# Mutating a nanobody against a Rhizobium DUF982 protein

The nanobody covers a mostly helical surface of its target, a DUF982 domain-containing protein from Rhizobium. Hydrophobic side chains make up much of this surface, with acidic residues among them and loops alongside.

Target sequence: MCLPSGLTLINCVIHNVPFLECGSGNLVPAPGWVIIVVERNRTLHTIASAAEALDMLFTNWPVVSGTAFVLALEACAGTVSGAVTQEEAQSAFLAAAVEAKVAFRIA

Starting nanobody: EVQLVESGGGLVQPGRSLTLSCAASGSITNLQLFGWYRQAPGKQRELVAAIFDTKTRYADSVKGRFTISRDNAKNSIYLQMNSLRPEDTALYYCARLSLYRDGESYWGQGTQVTVSS

Here is the predicted structure of the unmutated complex.
Amino acid sequence: MCLPSGLTLINCVIHNVPFLECGSGNLVPAPGWVIIVVERNRTLHTIASAAEALDMLFTNWPVVSGTAFVLALEACAGTVSGAVTQEEAQSAFLAAAVEAKVAFRIA
Amino acid sequence: EVQLVESGGGLVQPGRSLTLSCAASGSITNLQLFGWYRQAPGKQRELVAAIFDTKTRYADSVKGRFTISRDNAKNSIYLQMNSLRPEDTALYYCARLSLYRDGESYWGQGTQVTVSS
């Protein structure tokens, strides 16, 4: 499967591109997680799980304050321990993106 | 139930360093979310640093000056505070954060850090 212009399989899924146009995808979204594309510093980041969302909250997030940010940290960390579902973590992550005015699209 | 006890606060001059310690009454693991918070007079409590597994996150105001660490063998969380400024003056709390909205969060009593000439 080939990606148009270097897009990953995940980017193709997120932008509702026919799967025949998606290339080398090695990523499968975690069960219950719908792939999210997040724009940060003019770069697109494909988020396929709560673990990847947690990485972004820890490494590439514009704020460390706000109720939604803290709840997203808690929810995404909770999926690693098994206390939280991927769906719950995704909802918390999206709320944090809205709070921080981080642009995103959902597939 | 986990109890957290902070120590290491005190009065220090600007530019100096302190290490805060947080002793947990039970075993701690990498799969728990810990944070240091602080509350300055007249302000809301704010997250200073968080640690989960190998990941750390810092408030912009302390990034590069403060370091959070965890020692599971000693059941302890640490906050190394370097290049202290008067605006770092606050009551510092260690917390094990809940793992979602209605989970159990555990807080220490706090340790005072005062930075002044």

All structures and outcomes here are computed predictions, not laboratory measurements. Residues are numbered sequentially along each chain, not by an antibody scheme. Each mutant is made from and compared with the baseline, the best design so far.

1. The first mutation is K to L at position 55, in CDR2, where the lysine lies against target D55 and F58 and forms a salt bridge with the aspartate. It is predicted to impair binding greatly, and the starting design remains the baseline. The mutant cannot be placed reliably on the target, but loss of the charge pair is a plausible cause.

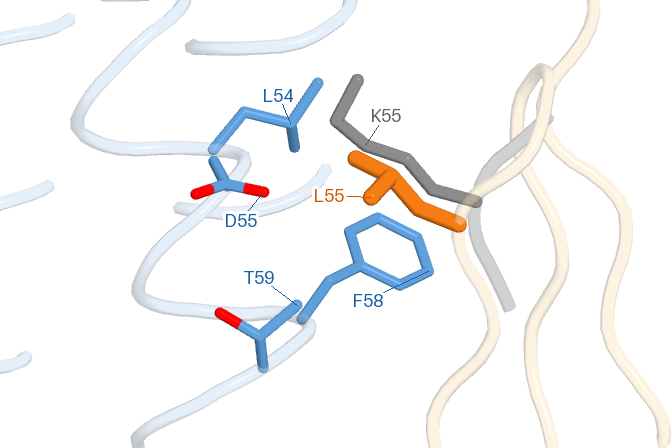
K to L at position 55 near target D55 and F58, with the old side chain gray, the new one orange and target residues blue, as in all close-ups. Dashes in these pictures mark polar contacts in a single prediction; the text goes by what most predictions agree on, which may be fewer bonds.

2. In CDR3, Y to S at position 100 replaces a ring that rests on target A75, V84, E88 and A92. This mutant is inferior by the score, so tyrosine stays. Its modelled position is uncertain, though serine is probably too small to cover the same patch.

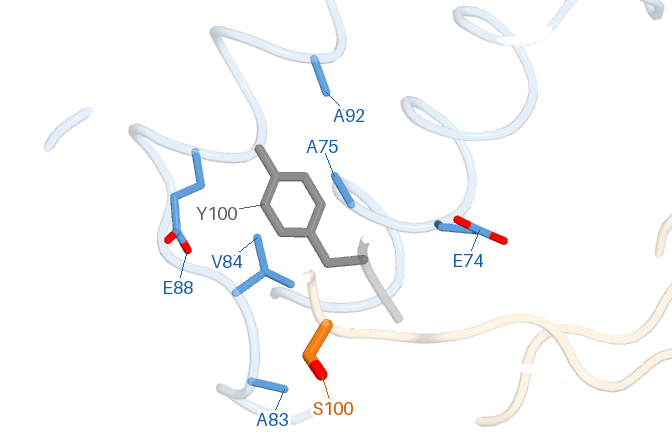
Y to S at position 100, with target A75, V84, E88 and A92.

3. F to Y at position 52 adds a hydroxyl to a CDR2 ring seated among target L54, F58, A77 and V80. The mutation is predicted to diminish binding and is dropped. No dependable arrangement of the complex emerges; the hydroxyl may be poorly accommodated in such nonpolar surroundings.

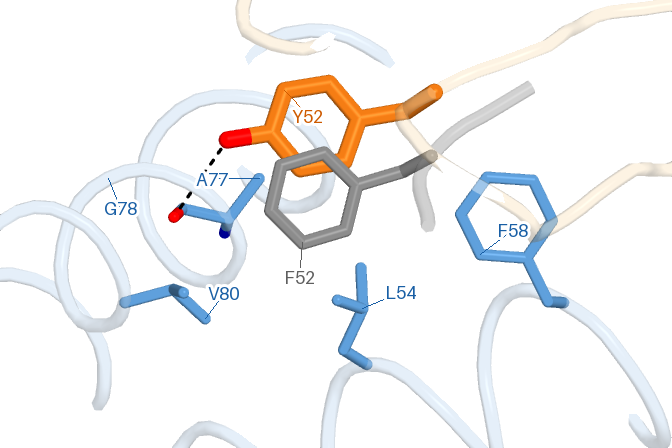
F to Y at position 52, with target L54, F58, A77 and V80.

4. L to G at position 99 removes a CDR3 side chain that touches target G78. This is predicted to improve binding, and the mutant becomes the baseline. The glycine only grazes target E74, while binder K55 gains contact with target T59 and binder F52 loses target V80. Glycine's small size and backbone freedom may let the loop settle more comfortably.

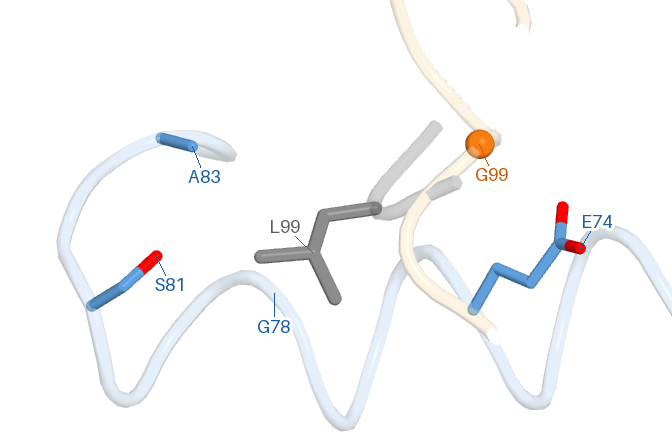
L to G at position 99, with target E74 and G78.

5. S to D at position 105 changes a CDR3 serine that hydrogen-bonds to target E74. By the score the mutant is far superior, and D105 joins G99 in the baseline. The aspartate lies close to target E74, where like charges would ordinarily repel. Binder L33 packs against that glutamate, but it also did so in the starting design, so the contacts do not explain the gain.

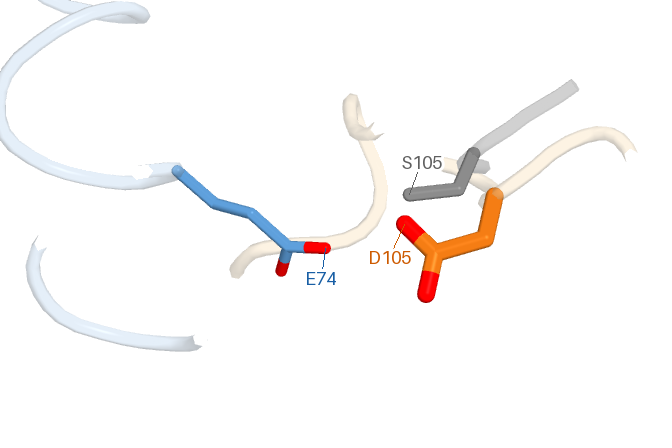
S to D at position 105, beside target E74.

6. Next comes Y to N at position 100. The tyrosine now covers target L71, E74, A75, V84 and A92, and its backbone hydrogen-bonds to E74. The mutation is predicted to be strongly deleterious and is discarded. Asparagine merely brushes target V84, suggesting that a small polar group cannot replace the ring's broad packing surface.

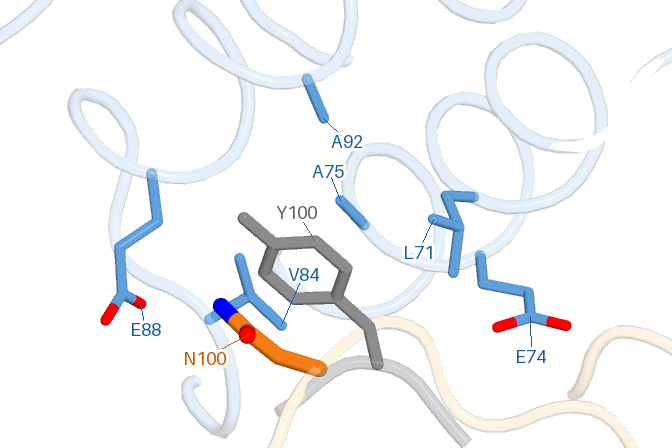
Y to N at position 100, with target L71, E74, A75, V84 and A92.

7. F to W at position 52 enlarges the ring that, in this baseline, contacts target L54, F58, A77 and V80. The change is predicted to impair binding, so phenylalanine is kept. Tryptophan touches the same residues, and binder R101 gains a hydrogen bond to the backbone of target A83. These contacts leave the decline unexplained, although the larger ring may fit less easily.

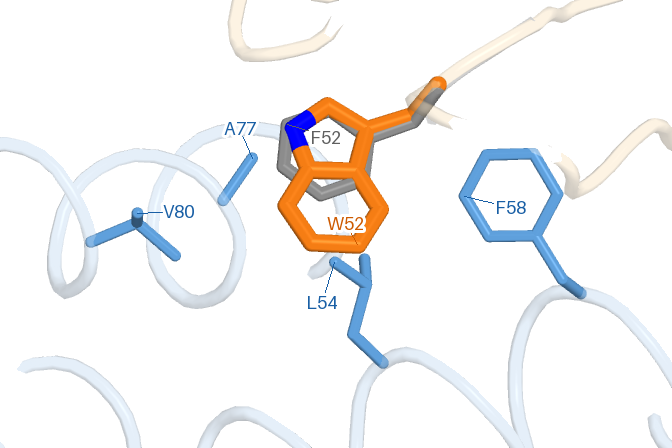
F to W at position 52, among target L54, F58, A77 and V80.

8. F to Y at position 52 is now made with G99 and D105 present, again altering the ring against target L54, F58, A77 and V80. The mutant is far inferior by the score, and the baseline holds. Tyrosine loses V80 while keeping the other neighbors. Burying a hydroxyl without a hydrogen-bond partner is costly, which may contribute.

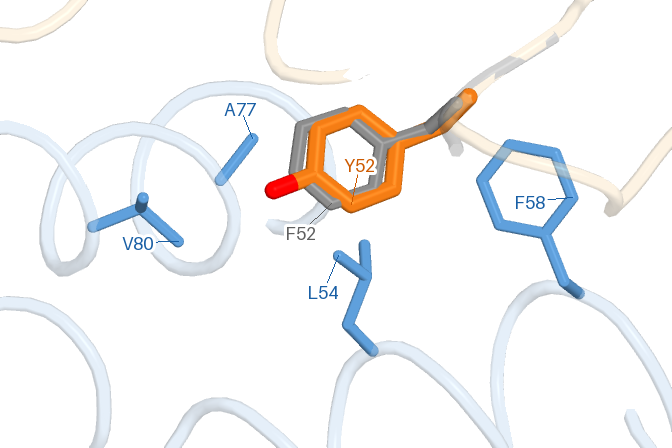
F to Y at position 52, among target L54, F58, A77 and V80.

9. In CDR1, L to M at position 31 exchanges a leucine that leans on target V80. The mutation is predicted to be neutral and is not carried forward. Methionine makes the same contact, so either hydrophobic side chain appears adequate.

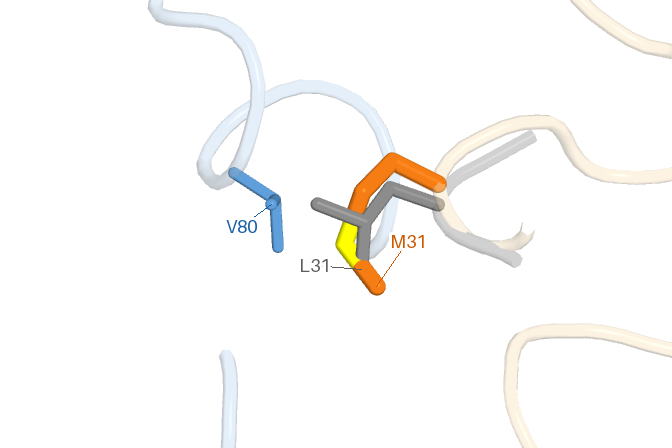
L to M at position 31, beside target V80.

10. L to I at position 33 moves the branch point of a CDR1 side chain touching target F58, L73, E74 and A77. This is predicted to diminish binding sharply, and leucine stays. Isoleucine retains only L73 and A77. Binder Y100 also loses target A92, though binder R57 gains a hydrogen bond to the backbone of target V63. Shape seems to matter here, since the isomers are similarly hydrophobic.

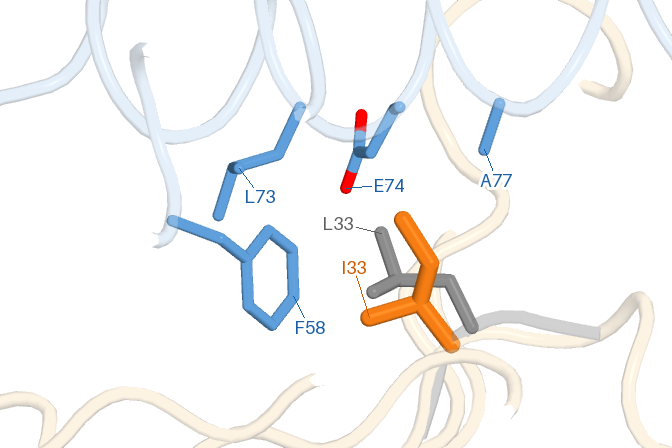
L to I at position 33, with target F58, L73, E74 and A77.

11. R to Y at position 57 replaces a CDR2 arginine that hydrogen-bonds to the backbone of target L57 and W61 and lies along F58, W61 and V64. Predicted to be highly deleterious, the mutation is set aside. Tyrosine contacts target F58 and F69 but forms neither bond. A rigid ring probably cannot bring a donor to the backbone carbonyls as a flexible basic side chain can.

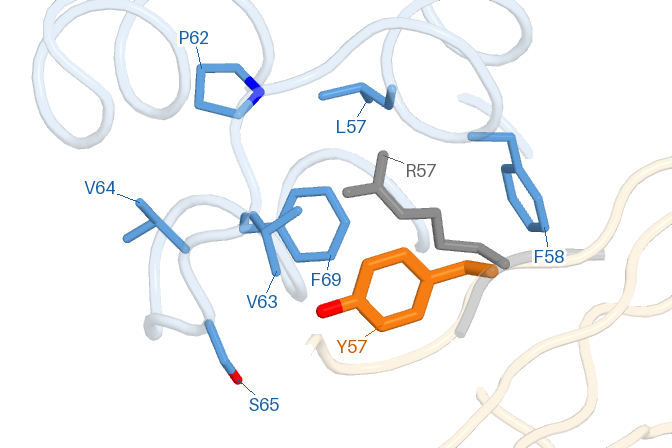
R to Y at position 57, with target L57, F58, V64 and F69.

12. G to S at position 99 adds a small side chain where glycine makes only glancing contact with target E74. The result is inferior by the score, and glycine remains. Serine hydrogen-bonds to E74 through both backbone and side chain, so added bonds need not mean a better design. Together with the leucine comparison, this suggests that the loop prefers no side chain here.

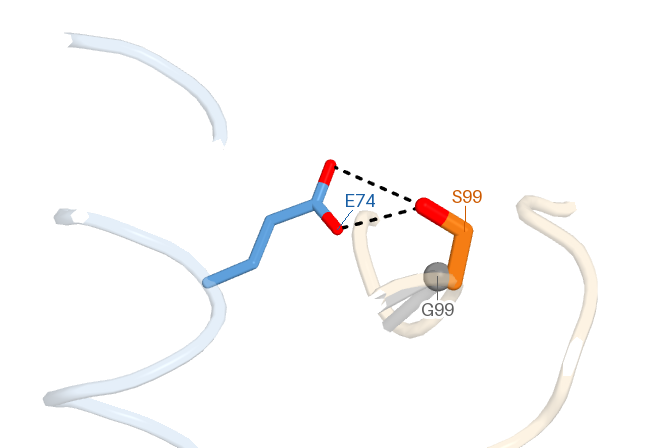
G to S at position 99, beside target E74.

13. R to Y at position 101 replaces a CDR3 arginine that lies against target E88 in a salt bridge. The mutation is predicted to boost binding and enters the baseline. The new ring rests on target G78, A83 and V84. Binder G99 gains a backbone hydrogen bond to target E74, and binder Y100 now touches target E88 and bonds to its backbone, while binder L33 loses target A77. Better seating of CDR3 plausibly outweighs the lost salt bridge.

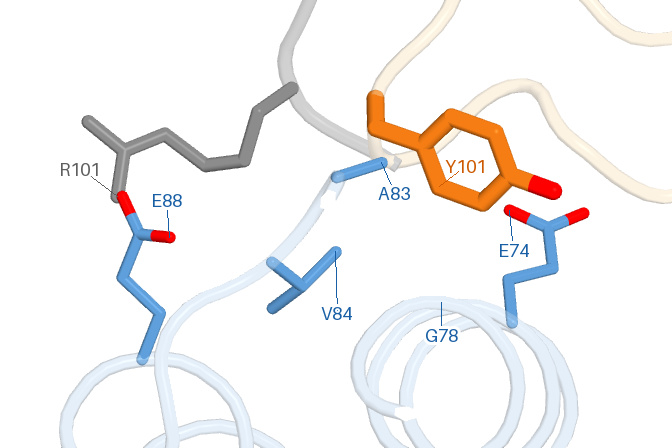
R to Y at position 101, with target G78, A83, V84 and E88.

14. Y to R at position 100 removes a ring spanning target L71, E74, A75, V84, E88 and A92, from a residue hydrogen-bonded to E74 and E88. It is predicted to impair binding severely and is not kept. Arginine packs only against target A83. Binder G99 loses its bond to target E74, and binder Y101 loses target G78 and A83. Despite contacts gained by binder L33 and R57, the loop seems to have lost its anchor.

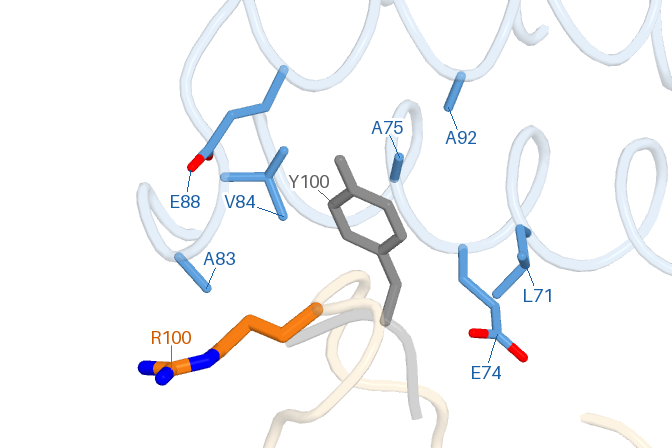
Y to R at position 100, with target E74, A75, A83, V84 and E88.

15. R to K at position 57 keeps the charge of the residue that bonds to the backbone of target L57 and W61. The score is essentially unchanged, and the baseline retains arginine. Lysine preserves the bond to W61 and touches target F58, V64 and F69, while binder Y100 loses its packing against target E88. A long, positively charged donor apparently suffices.

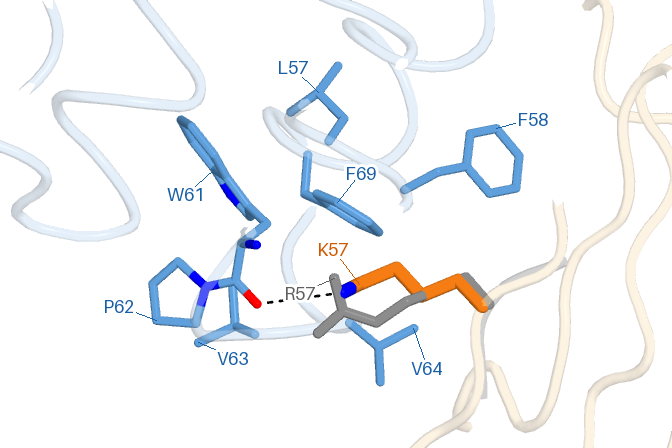
R to K at position 57, with target F58, W61, V64 and F69.

16. S to E at position 98 puts an acid in place of a CDR3 serine that now scarcely reaches target E74. The effect is predicted to be neutral, so serine stays. Glutamate's contact with E74 is just as marginal, which may be why its charge is tolerated.

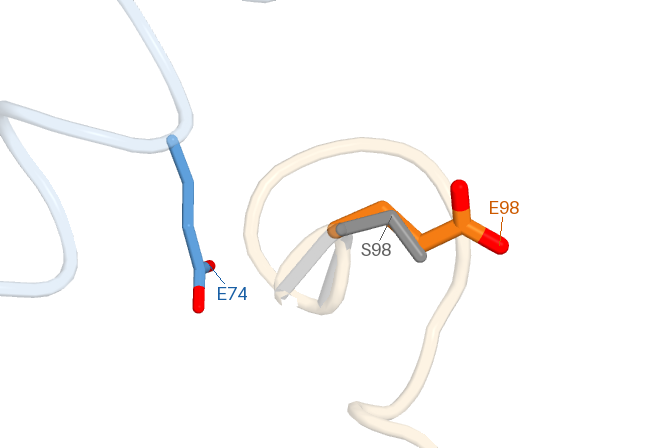
S to E at position 98, near target E74.

17. L to R at position 97 introduces a positive charge where a CDR3 leucine rests against target E74. This mutant is markedly inferior by the score and is discarded. Arginine keeps the contact and adds a salt bridge, but binder G99 loses its backbone bond to E74, and binder Y100 no longer packs against target E74 or V84. The new pairing probably comes at the expense of the loop's fit.

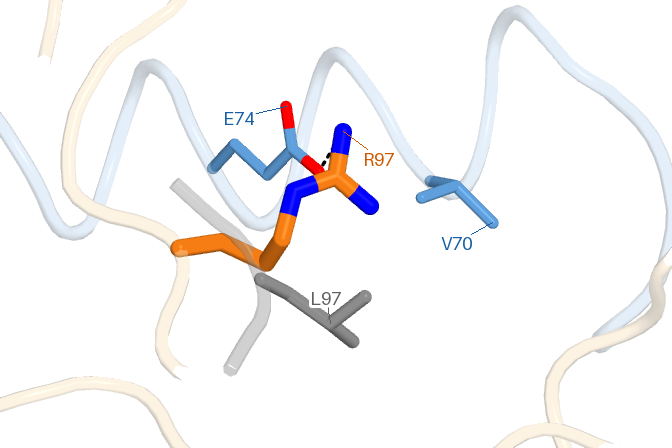
L to R at position 97, with target V70 and E74.

18. Y to L at position 100 substitutes an aliphatic side chain for the ring covering target L71, E74, A75, V84, E88 and A92. The mutation is predicted to diminish binding greatly, leaving the baseline as it is. Leucine keeps the backbone bond to E74 but packs only against E74 and A75, and binder L33 and A50 lose target F58. Hydrophobicity without tyrosine's reach appears insufficient.

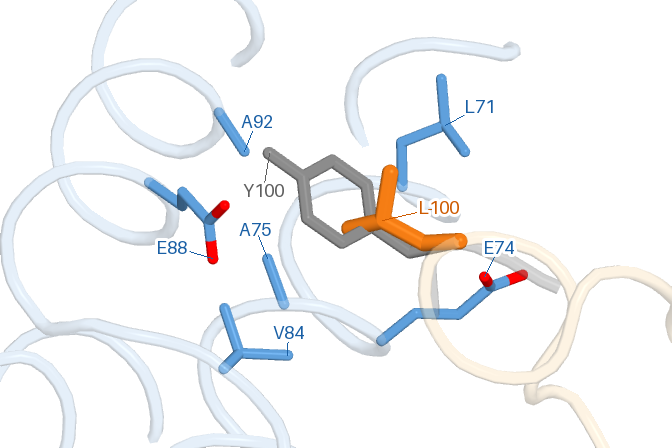
Y to L at position 100, with target L71, E74, A75, V84, E88 and A92.

19. K to G at position 55 deletes the side chain that pairs with target D55 and lies against target F58. It is predicted to be strongly deleterious, and lysine is retained. Glycine has no salt bridge and only skims F58. Because leucine also fares poorly here, the positive charge probably matters along with the packing.

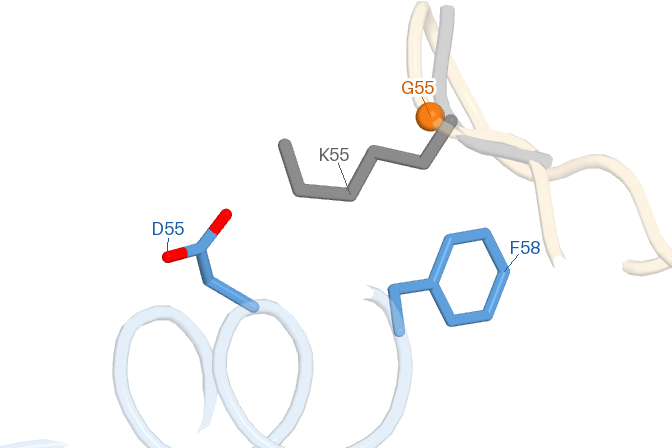
K to G at position 55, with target D55 and F58.

The best design overall carries L to G at position 99, R to Y at position 101 and S to D at position 105. It is far superior to the starting nanobody by the score, and its interface is predicted with confidence.

Final nanobody: EVQLVESGGGLVQPGRSLTLSCAASGSITNLQLFGWYRQAPGKQRELVAAIFDTKTRYADSVKGRFTISRDNAKNSIYLQMNSLRPEDTALYYCARLSGYYDGEDYWGQGTQVTVSS

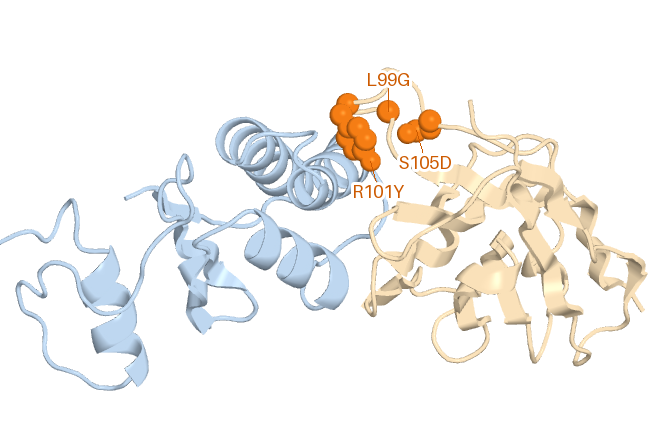
The final complex, with the target pale blue, the binder pale orange and the side chains that differ from the start as orange spheres.

The predictions favor a binder that fits the target's nonpolar patches closely. In CDR3, that means tyrosine at position 100, stretching from target L71 to A92, and tyrosine at 101 over target G78, A83 and V84, supported by glycine at 99 and leucine at 97. Aspartate is strongly favored over serine at binder position 105, for reasons the contacts do not reveal. Around target F58, the preferred binder residues are leucine at 33, phenylalanine at 52, lysine at 55 to pair with target D55, and arginine or lysine at 57 to reach the backbone of target W61.

The predictions tolerate methionine at binder position 31 and glutamate at 98. They disfavor nonaromatic replacements at 100, a larger or hydroxylated ring at 52, isoleucine at 33, and loss of the basic side chain at 55 or 57. They also argue against adding polar bonds to target E74 through arginine at 97 or serine at 99, where the fit of the whole loop seems to count for more.